# Designing a nanobody against a glutaredoxin

The target is a glutaredoxin from the TACK group of archaea.

Target sequence: MTEEEEKPEKFILFTTPGCPHCATMKEIFKEEIEQGIIEVVDASEGKGAELADKLGIKAVPELFAVIKGELRKCEVKQEGDNIAVYCDLKKDRKEG

Starting nanobody, numbered sequentially: EVQLVESGGGLVQAGGSLRLSCVASGIKIEKTPFAWYRQPPGNERDWVATIARRMLFFADSVKGRFTVSRDNAKNTLYLQMNSLEPEDTATYYCWDDYNKIWGQGTLVTVSS

Computed backbone of the complex, before any changes:
């Protein structure tokens, strides 16, 4: 059997204080943040900054999926009243 | 009592489209995450897609071909499947991730 895609365990939204687009994203995903589906991380200080540097994050907001402890970058797209999130979920995928 | 009832499965030719429904009772679909899974013949149940409140995310194998929506007034979750391939043949299940409840499943057969 080939390796199948894994369901994300949760998502991490990298933000910084005073970021208007981050504030907008937090409002869009307010319920998901309250439910623990999305964890917000401050990319400007502490361990959040270290993780952001390791991941090569150059701008915020950025969304990552957590799959078996690994972080995979996601893109978001408006689809009607919903936000579709497309992540690189396969281990074997080339940089895309 | 929470119940999930899938419908809309059937036989379809490769390249075709099909829309599955999951009618929930005993819970409001707008409040909790729901997912679609599928079980190909002789295989394990695989995750297909999830809808949290407004957030949609998908397995790579269906990305770009499937989408999920819901109608809160009808308490119904939908899976729209386009560009179907024989490998999409499976029993499709609706899953309530909060209450850990499976539906009964609906069979989709994609013929070549």
């Amino acid at each position: 059997m080939t390796e199948e895609e894994e369901k994300p365990e949760k998502f991490i939204l990298f933000t910084t204080p005073g970021c208007p687009h981050c504030a907008t994203m937090k409002e869009i995903f307010k319920e998901e943040i309250e439910q623990g589906i999305i964890e917000v991380v401050d990319a400007s200080e502490g361990k959040g900054a270290e993780l952001a540097d390791k991941l090569g994050i150059k701008a915020v907001p950025e969304l990552f999926a957590v799959i078996k402890g690994e972080l995979r970058k996601c893109e978001v797209k408006q689809e009607g009243d919903n936000i579709a999130v497309y992540c690189d979920l396969k281990k074997d995928r080339k940089e895309g | 009592e929470v119940q999930l009832v899938e419908s809309g499965g059937g036989l379809v030719q490769a390249g075709g489209s099909l829309r599955l429904s999951c009618v929930a009772s005993g819970i409001k679909i707008e409040k909790t995450p729901f997912a679609w899974y599928r079980q190909p013949p002789g295989n394990e149940r695989d995750w297909v897609a999830t809808i949290a409140r407004r957030m949609l995310f998908f397995a790579d194998s269906v990305k770009g071909r499937f989408t999920v929506s819901r109608d809160n007034a009808k308490n119904t979750l939908y899976l729209q499947m386009n560009s179907l391939e024989p490998e999409d043949t499976a029993t499709y299940y609706c899953w309530d991730d909060y209450n850990k409840i499976w539906g009964q499943g609906t069979l989709v057969t994609v013929s070549s």

All structures and binding effects described here are predicted by computation, not measured in a laboratory.

## CDR2 and the target's strand

Claim: a candidate with P33W, L56S, F57L and F58L binds about as well as the starting design. True or false?

Result: False; predicted binding is far worse, with no reliable pose. Originally, binder Leu56 pairs its backbone with target Ile83 and Val85, Phe57 rests against target Pro8 and Phe11, and Phe58 against target Tyr86. Shrinking all three may remove support, though the bulky Trp33 could also contribute.

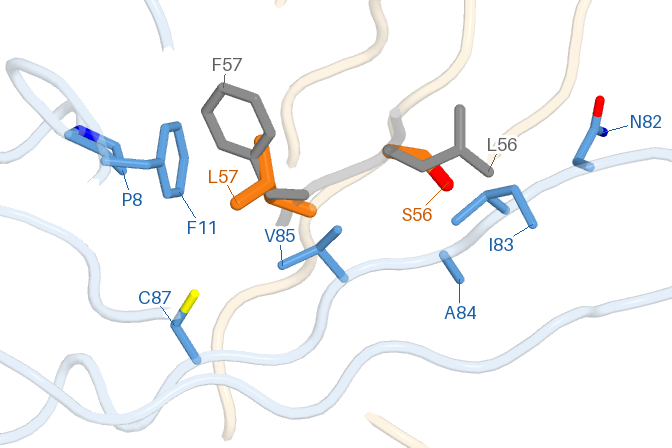
L56S and F57L near target Pro8, Phe11 and Asn82 to Val85, with old side chains gray, new ones orange and target residues blue. Throughout, dashed lines are the polar contacts of just the one model drawn; a bond that most other predictions lack is treated as absent in the text.

How would R54K, M55T, L56V and F58I change engagement with the target?

Result: Predicted engagement weakens greatly, and no dependable pose emerges. Binder Met55 had nestled among target Phe11, Phe29, Ile38 and Val85. Threonine may be too short and polar for this hydrophobic pocket, but no replacement is isolated.

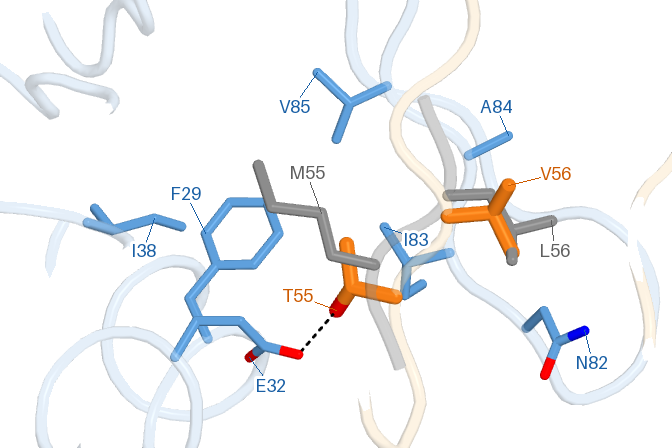
M55T and L56V near target Phe29, Glu32, Ile38 and Ile83.

Would you expect A59Y to destabilise the complex?

Result: Yes, severe destabilisation is predicted, leaving the pose uncertain. Binder Ala59 only grazes target Glu5 and Leu89, and there may be no room for a ring.

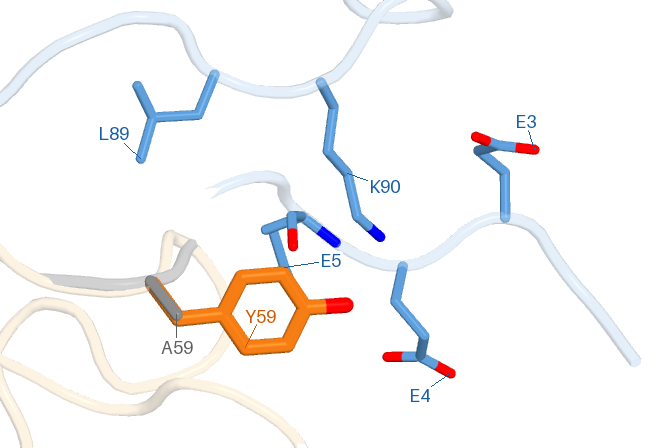
A59Y near target Glu5 and Leu89, overlaid on the earlier design's pose.

## CDR3 and the flanks of CDR2

Following I51N and D97E, how does the candidate compare with the starting design?

Result: It is predicted to bind better and becomes the current lead. Binder Glu97 keeps aspartate's salt bridge with target Lys7, while Asn51 makes no lasting contact. Elsewhere, binder Lys31 gains a salt bridge with target Glu31, and binder Ser61 a hydrogen bond to target Glu5. Neither replacement can be credited alone.

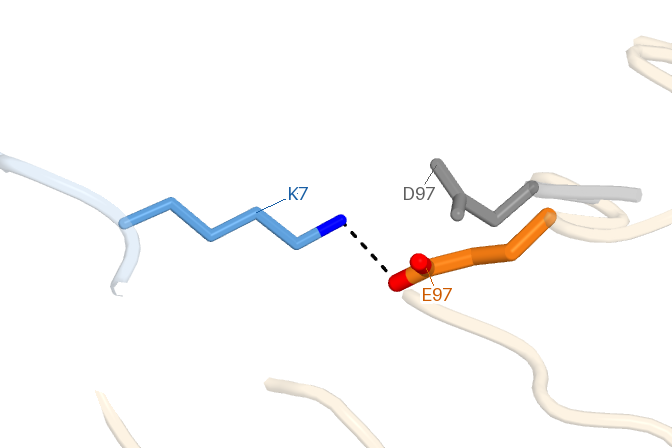
D97E beside target Lys7.

Do T50Y and F58K compromise binding?

Result: Yes, predicted binding falls far below the current lead's. Binder Tyr50 reaches target Ile37, and Lys58 forms a salt bridge with target Glu79 but gives up phenylalanine's packing against target Tyr86. That loss, or crowding by Tyr50, may outweigh the gains.

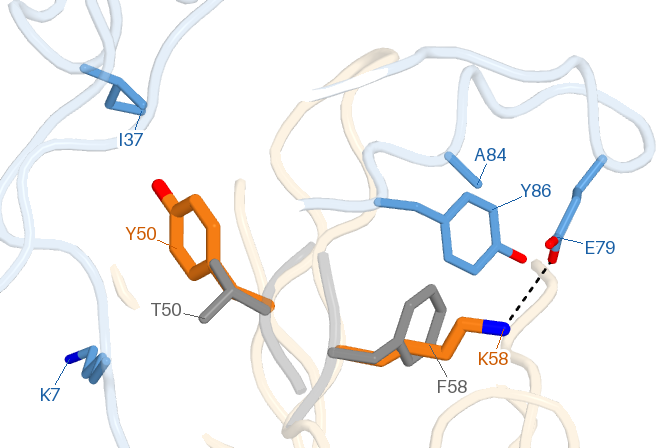
T50Y and F58K near target Ile37, Glu79 and Tyr86.

Claim: the L56I and F57T candidate binds about as well as the current lead. True or false?

Result: False; it is predicted to bind much worse. Binder Ile56 keeps leucine's contacts. Thr57 still meets target Phe11 and adds Val85 but loses Pro8, suggesting that a small side chain covers this patch less well than a ring.

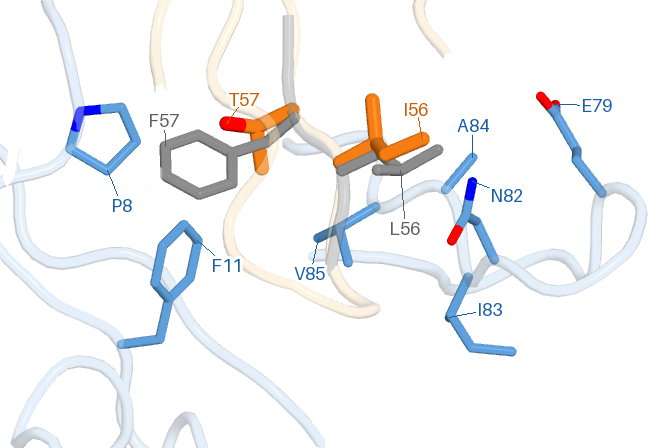
L56I and F57T near target Pro8, Phe11, Asn82 and Val85.

How would L56T alone change engagement?

Result: Modelled engagement weakens sharply. Binder Thr56 preserves the backbone pairing and the packing against target Asn82. Elsewhere, binder Arg53 gains a salt bridge with target Glu31, and binder Ala59 slips off target Glu5. These shifts do not explain so large a drop.

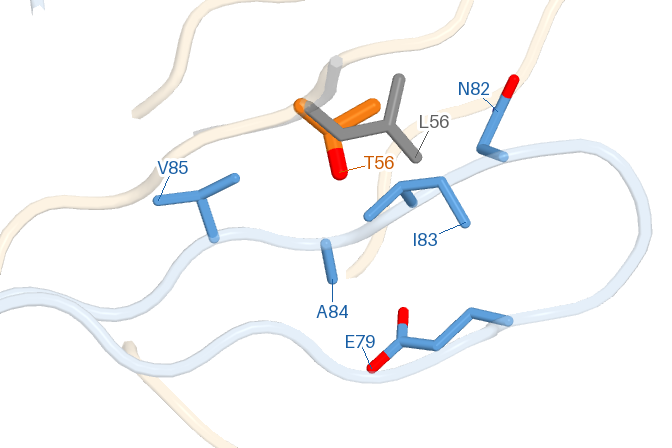
L56T beside target Glu79 and Asn82 to Val85.

## CDR2 between helix and strand

Would you expect R53F to destabilise the complex?

Result: No, the complex is predicted to be stabilised, and this candidate becomes the current lead. Binder Arg53 packed against only target Glu31. Phenylalanine spreads across Glu31, Glu32, Gln35 and Ile37, keeping the backbone hydrogen bond to Glu32. Even acidic side chains have nonpolar stems, and covering them probably offsets the contacts lost by binder Lys31 and Ala59.

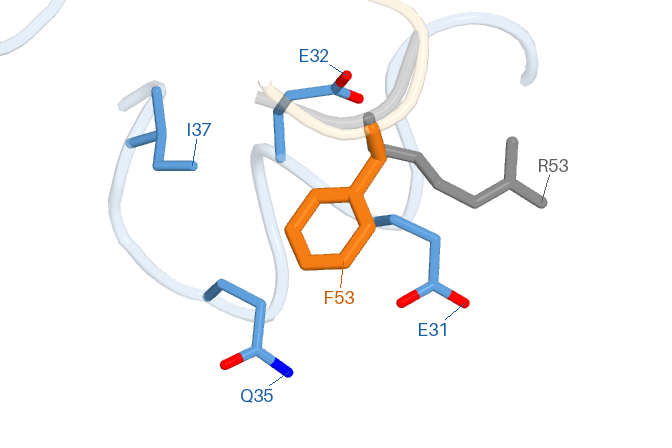
R53F against target Glu31, Glu32, Gln35 and Ile37.

Following N51I, R54K, L56T and F58R, how does the candidate compare with the current lead?

Result: Predicted binding improves, and all four replacements carry forward. Binder Arg58 retains packing against target Tyr86, adding a salt bridge with Glu79 and a hydrogen bond to the Val85 backbone. Binder Thr56 now also hydrogen-bonds to Glu79. Lys54 trades a bond to target Asp81 for packing against Phe29, and the restored Ile51 brushes target Asn82. Since L56T fared badly alone, its effect seems to depend on its neighbours.

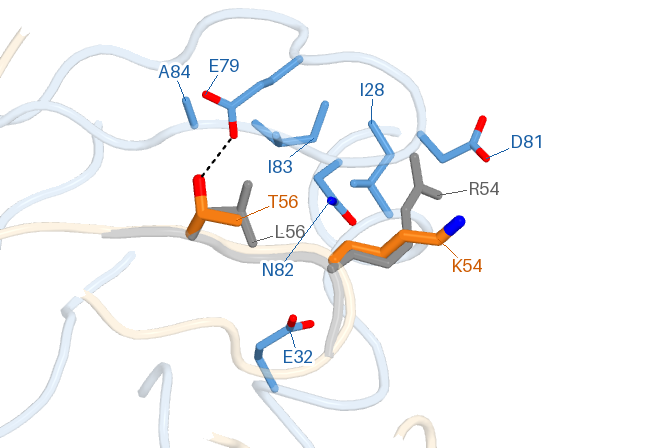
R54K and L56T near target Glu32, Glu79, Asp81 and Ile83.

Do M55K and T56Y compromise binding?

Result: Yes, predicted binding drops steeply, with no trustworthy pose. Binder Lys55 would bring a charge into methionine's hydrophobic pocket, which is usually costly. Tyr56 also removes the threonine that bonded to target Glu79, so either may contribute.

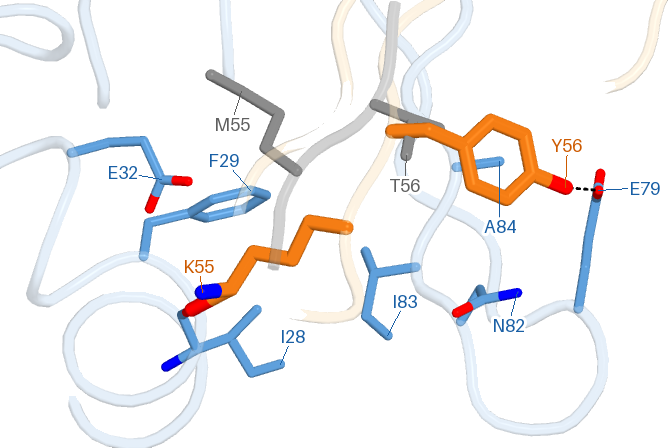
M55K and T56Y near target Phe29, Glu32, Glu79 and Ile83.

Claim: a candidate with I51R, F53S, R58Q and E97Q binds about as well as the current lead. True or false?

Result: False; predicted binding is far poorer, and the pose is unresolved. The binder loses its ring on the target's helix and the charges that paired with target Glu79 and Lys7. Their separate costs are unknown.

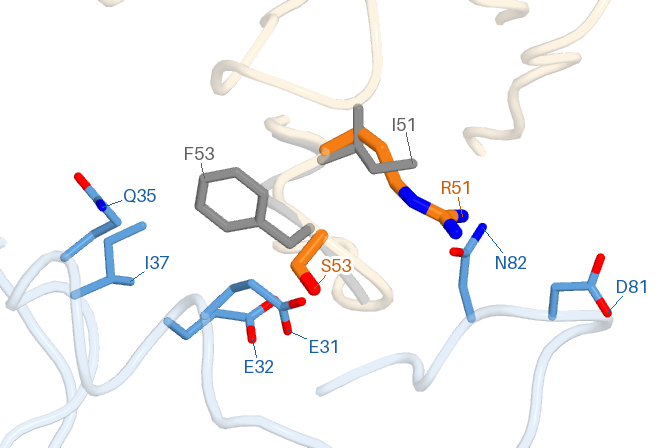
F53S and I51R near target Glu31, Gln35 and Asn82, overlaid on the earlier design's pose.

How would K54P change engagement?

Result: It is predicted to weaken engagement drastically, leaving no reliable pose. The backbone of binder Lys54 hydrogen-bonds to target Glu32 and Ile83. Proline lacks an amide hydrogen and restricts backbone shape, so it probably disrupts this arrangement.

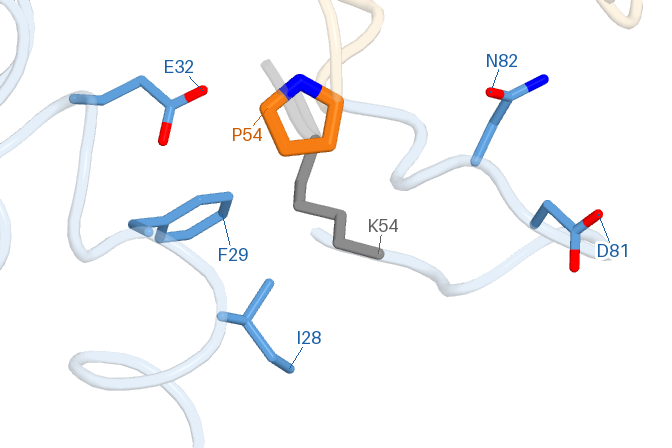
K54P near target Phe29, Glu32 and Asn82.

## Aromatic contacts in CDR2 and CDR3

Would you expect F57Y to destabilise the complex?

Result: No, predicted stability stays about the same, and the current lead keeps Phe57. Tyrosine rests against the same target residues, Pro8 and Phe11, and its hydroxyl finds no partner. The ring appears to do the work.

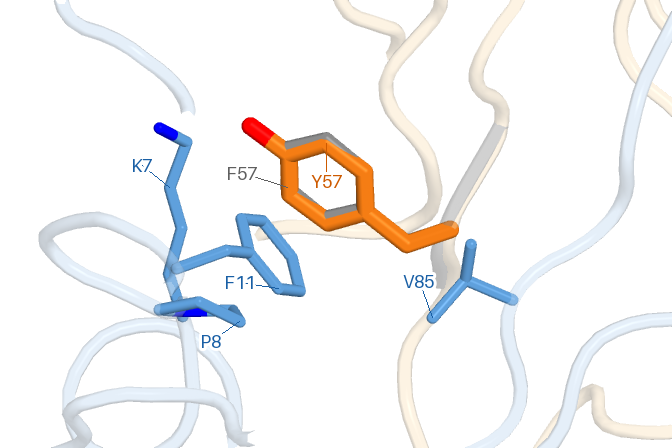
F57Y beside target Pro8 and Phe11.

Following T56Y, R58L, W95Y and Y98N, how does the candidate compare with the current lead?

Result: It is predicted to bind worse. Binder Tyr56 packs against target Glu79, Asn82 and Ala84, but threonine's hydrogen bond to Glu79 disappears. Leu58 cannot form the salt bridge and hardly reaches target Tyr86. Asn98 loses tyrosine's bond to target Gln35, while position 95 has no stable contact either way. Extra packing apparently fails to repay the lost polar bonds.

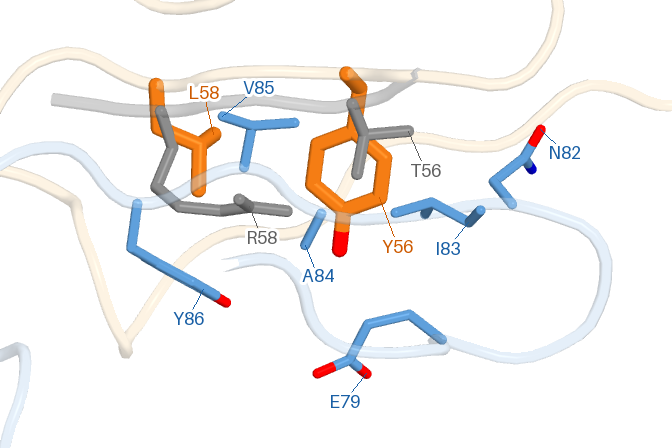
T56Y and R58L near target Glu79, Ala84 and Tyr86.

Do F53V, T56K, R58K and Y98F compromise binding?

Result: Yes, predicted binding is weaker, despite new salt bridges from binder Lys56 to target Glu79 and binder Lys31 to target Glu31. Val53 covers less of the helix, Lys58 only skims target Val85 and Tyr86, and Phe98 lacks the hydroxyl to bond with target Gln35. Keeping a positive charge at 58 does not reproduce arginine's contacts.

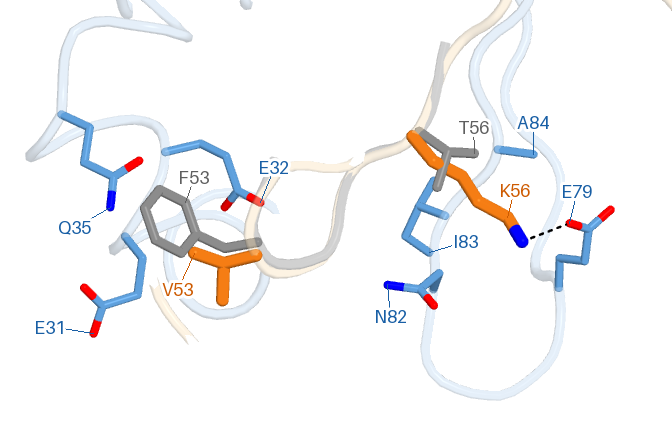
T56K and F53V near target Glu31, Glu32 and Glu79.

Claim: a candidate with A52V, F53N, K54H and Y98T binds about as well as the current lead. True or false?

Result: False; predicted binding is worse. Binder Asn53 hydrogen-bonds to target Glu32 and Gln35, and Val52 shifts from Glu32 to Ile37. However, His54 loses target Phe29 and Glu32, and Thr98 loses Gln35. Binder Thr56 and Arg58 also lose their bonds to target Glu79, suggesting that changes at the helix disturb the whole loop.

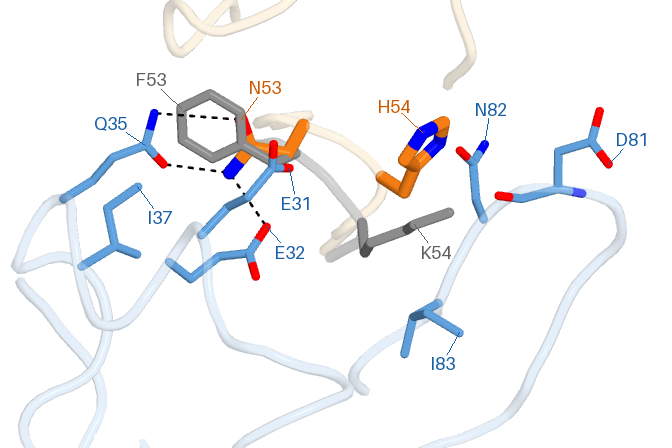
F53N and K54H near target Glu32, Gln35, Asp81 and Ile83.

## What this target wants

The best design carries R53F, R54K, L56T, F58R and D97E. It has a confidently modelled interface and is predicted to bind far better than the starting nanobody.

Final sequence: EVQLVESGGGLVQAGGSLRLSCVASGIKIEKTPFAWYRQPPGNERDWVATIAFKMTFRADSVKGRFTVSRDNAKNTLYLQMNSLEPEDTATYYCWDEYNKIWGQGTLVTVSS

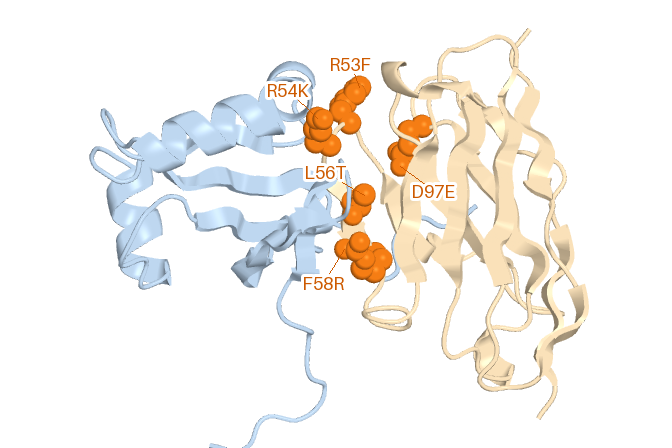
The final complex, with the target pale blue, the binder pale orange and side chains that differ from the start as orange spheres.

The predictions favor a CDR2 whose backbone at 54 and 56 pairs with target Ile83 and Val85. Around it, they favor phenylalanine at 53 across the target's helix, methionine at 55 in the hydrophobic pocket, and phenylalanine or tyrosine at 57 against target Pro8 and Phe11.

The favored polar contacts come from binder Thr56 and Arg58 together at target Glu79, an acidic residue at 97 facing target Lys7, and binder Tyr98 reaching target Gln35. Evidence for these, and for Met55, comes from combined replacements.

The predictions argue against proline at 54, a bulky ring at 59 and threonine at 56 introduced alone. Less directly, they discourage short or charged residues at 55 and trading away packing merely to gain a salt bridge.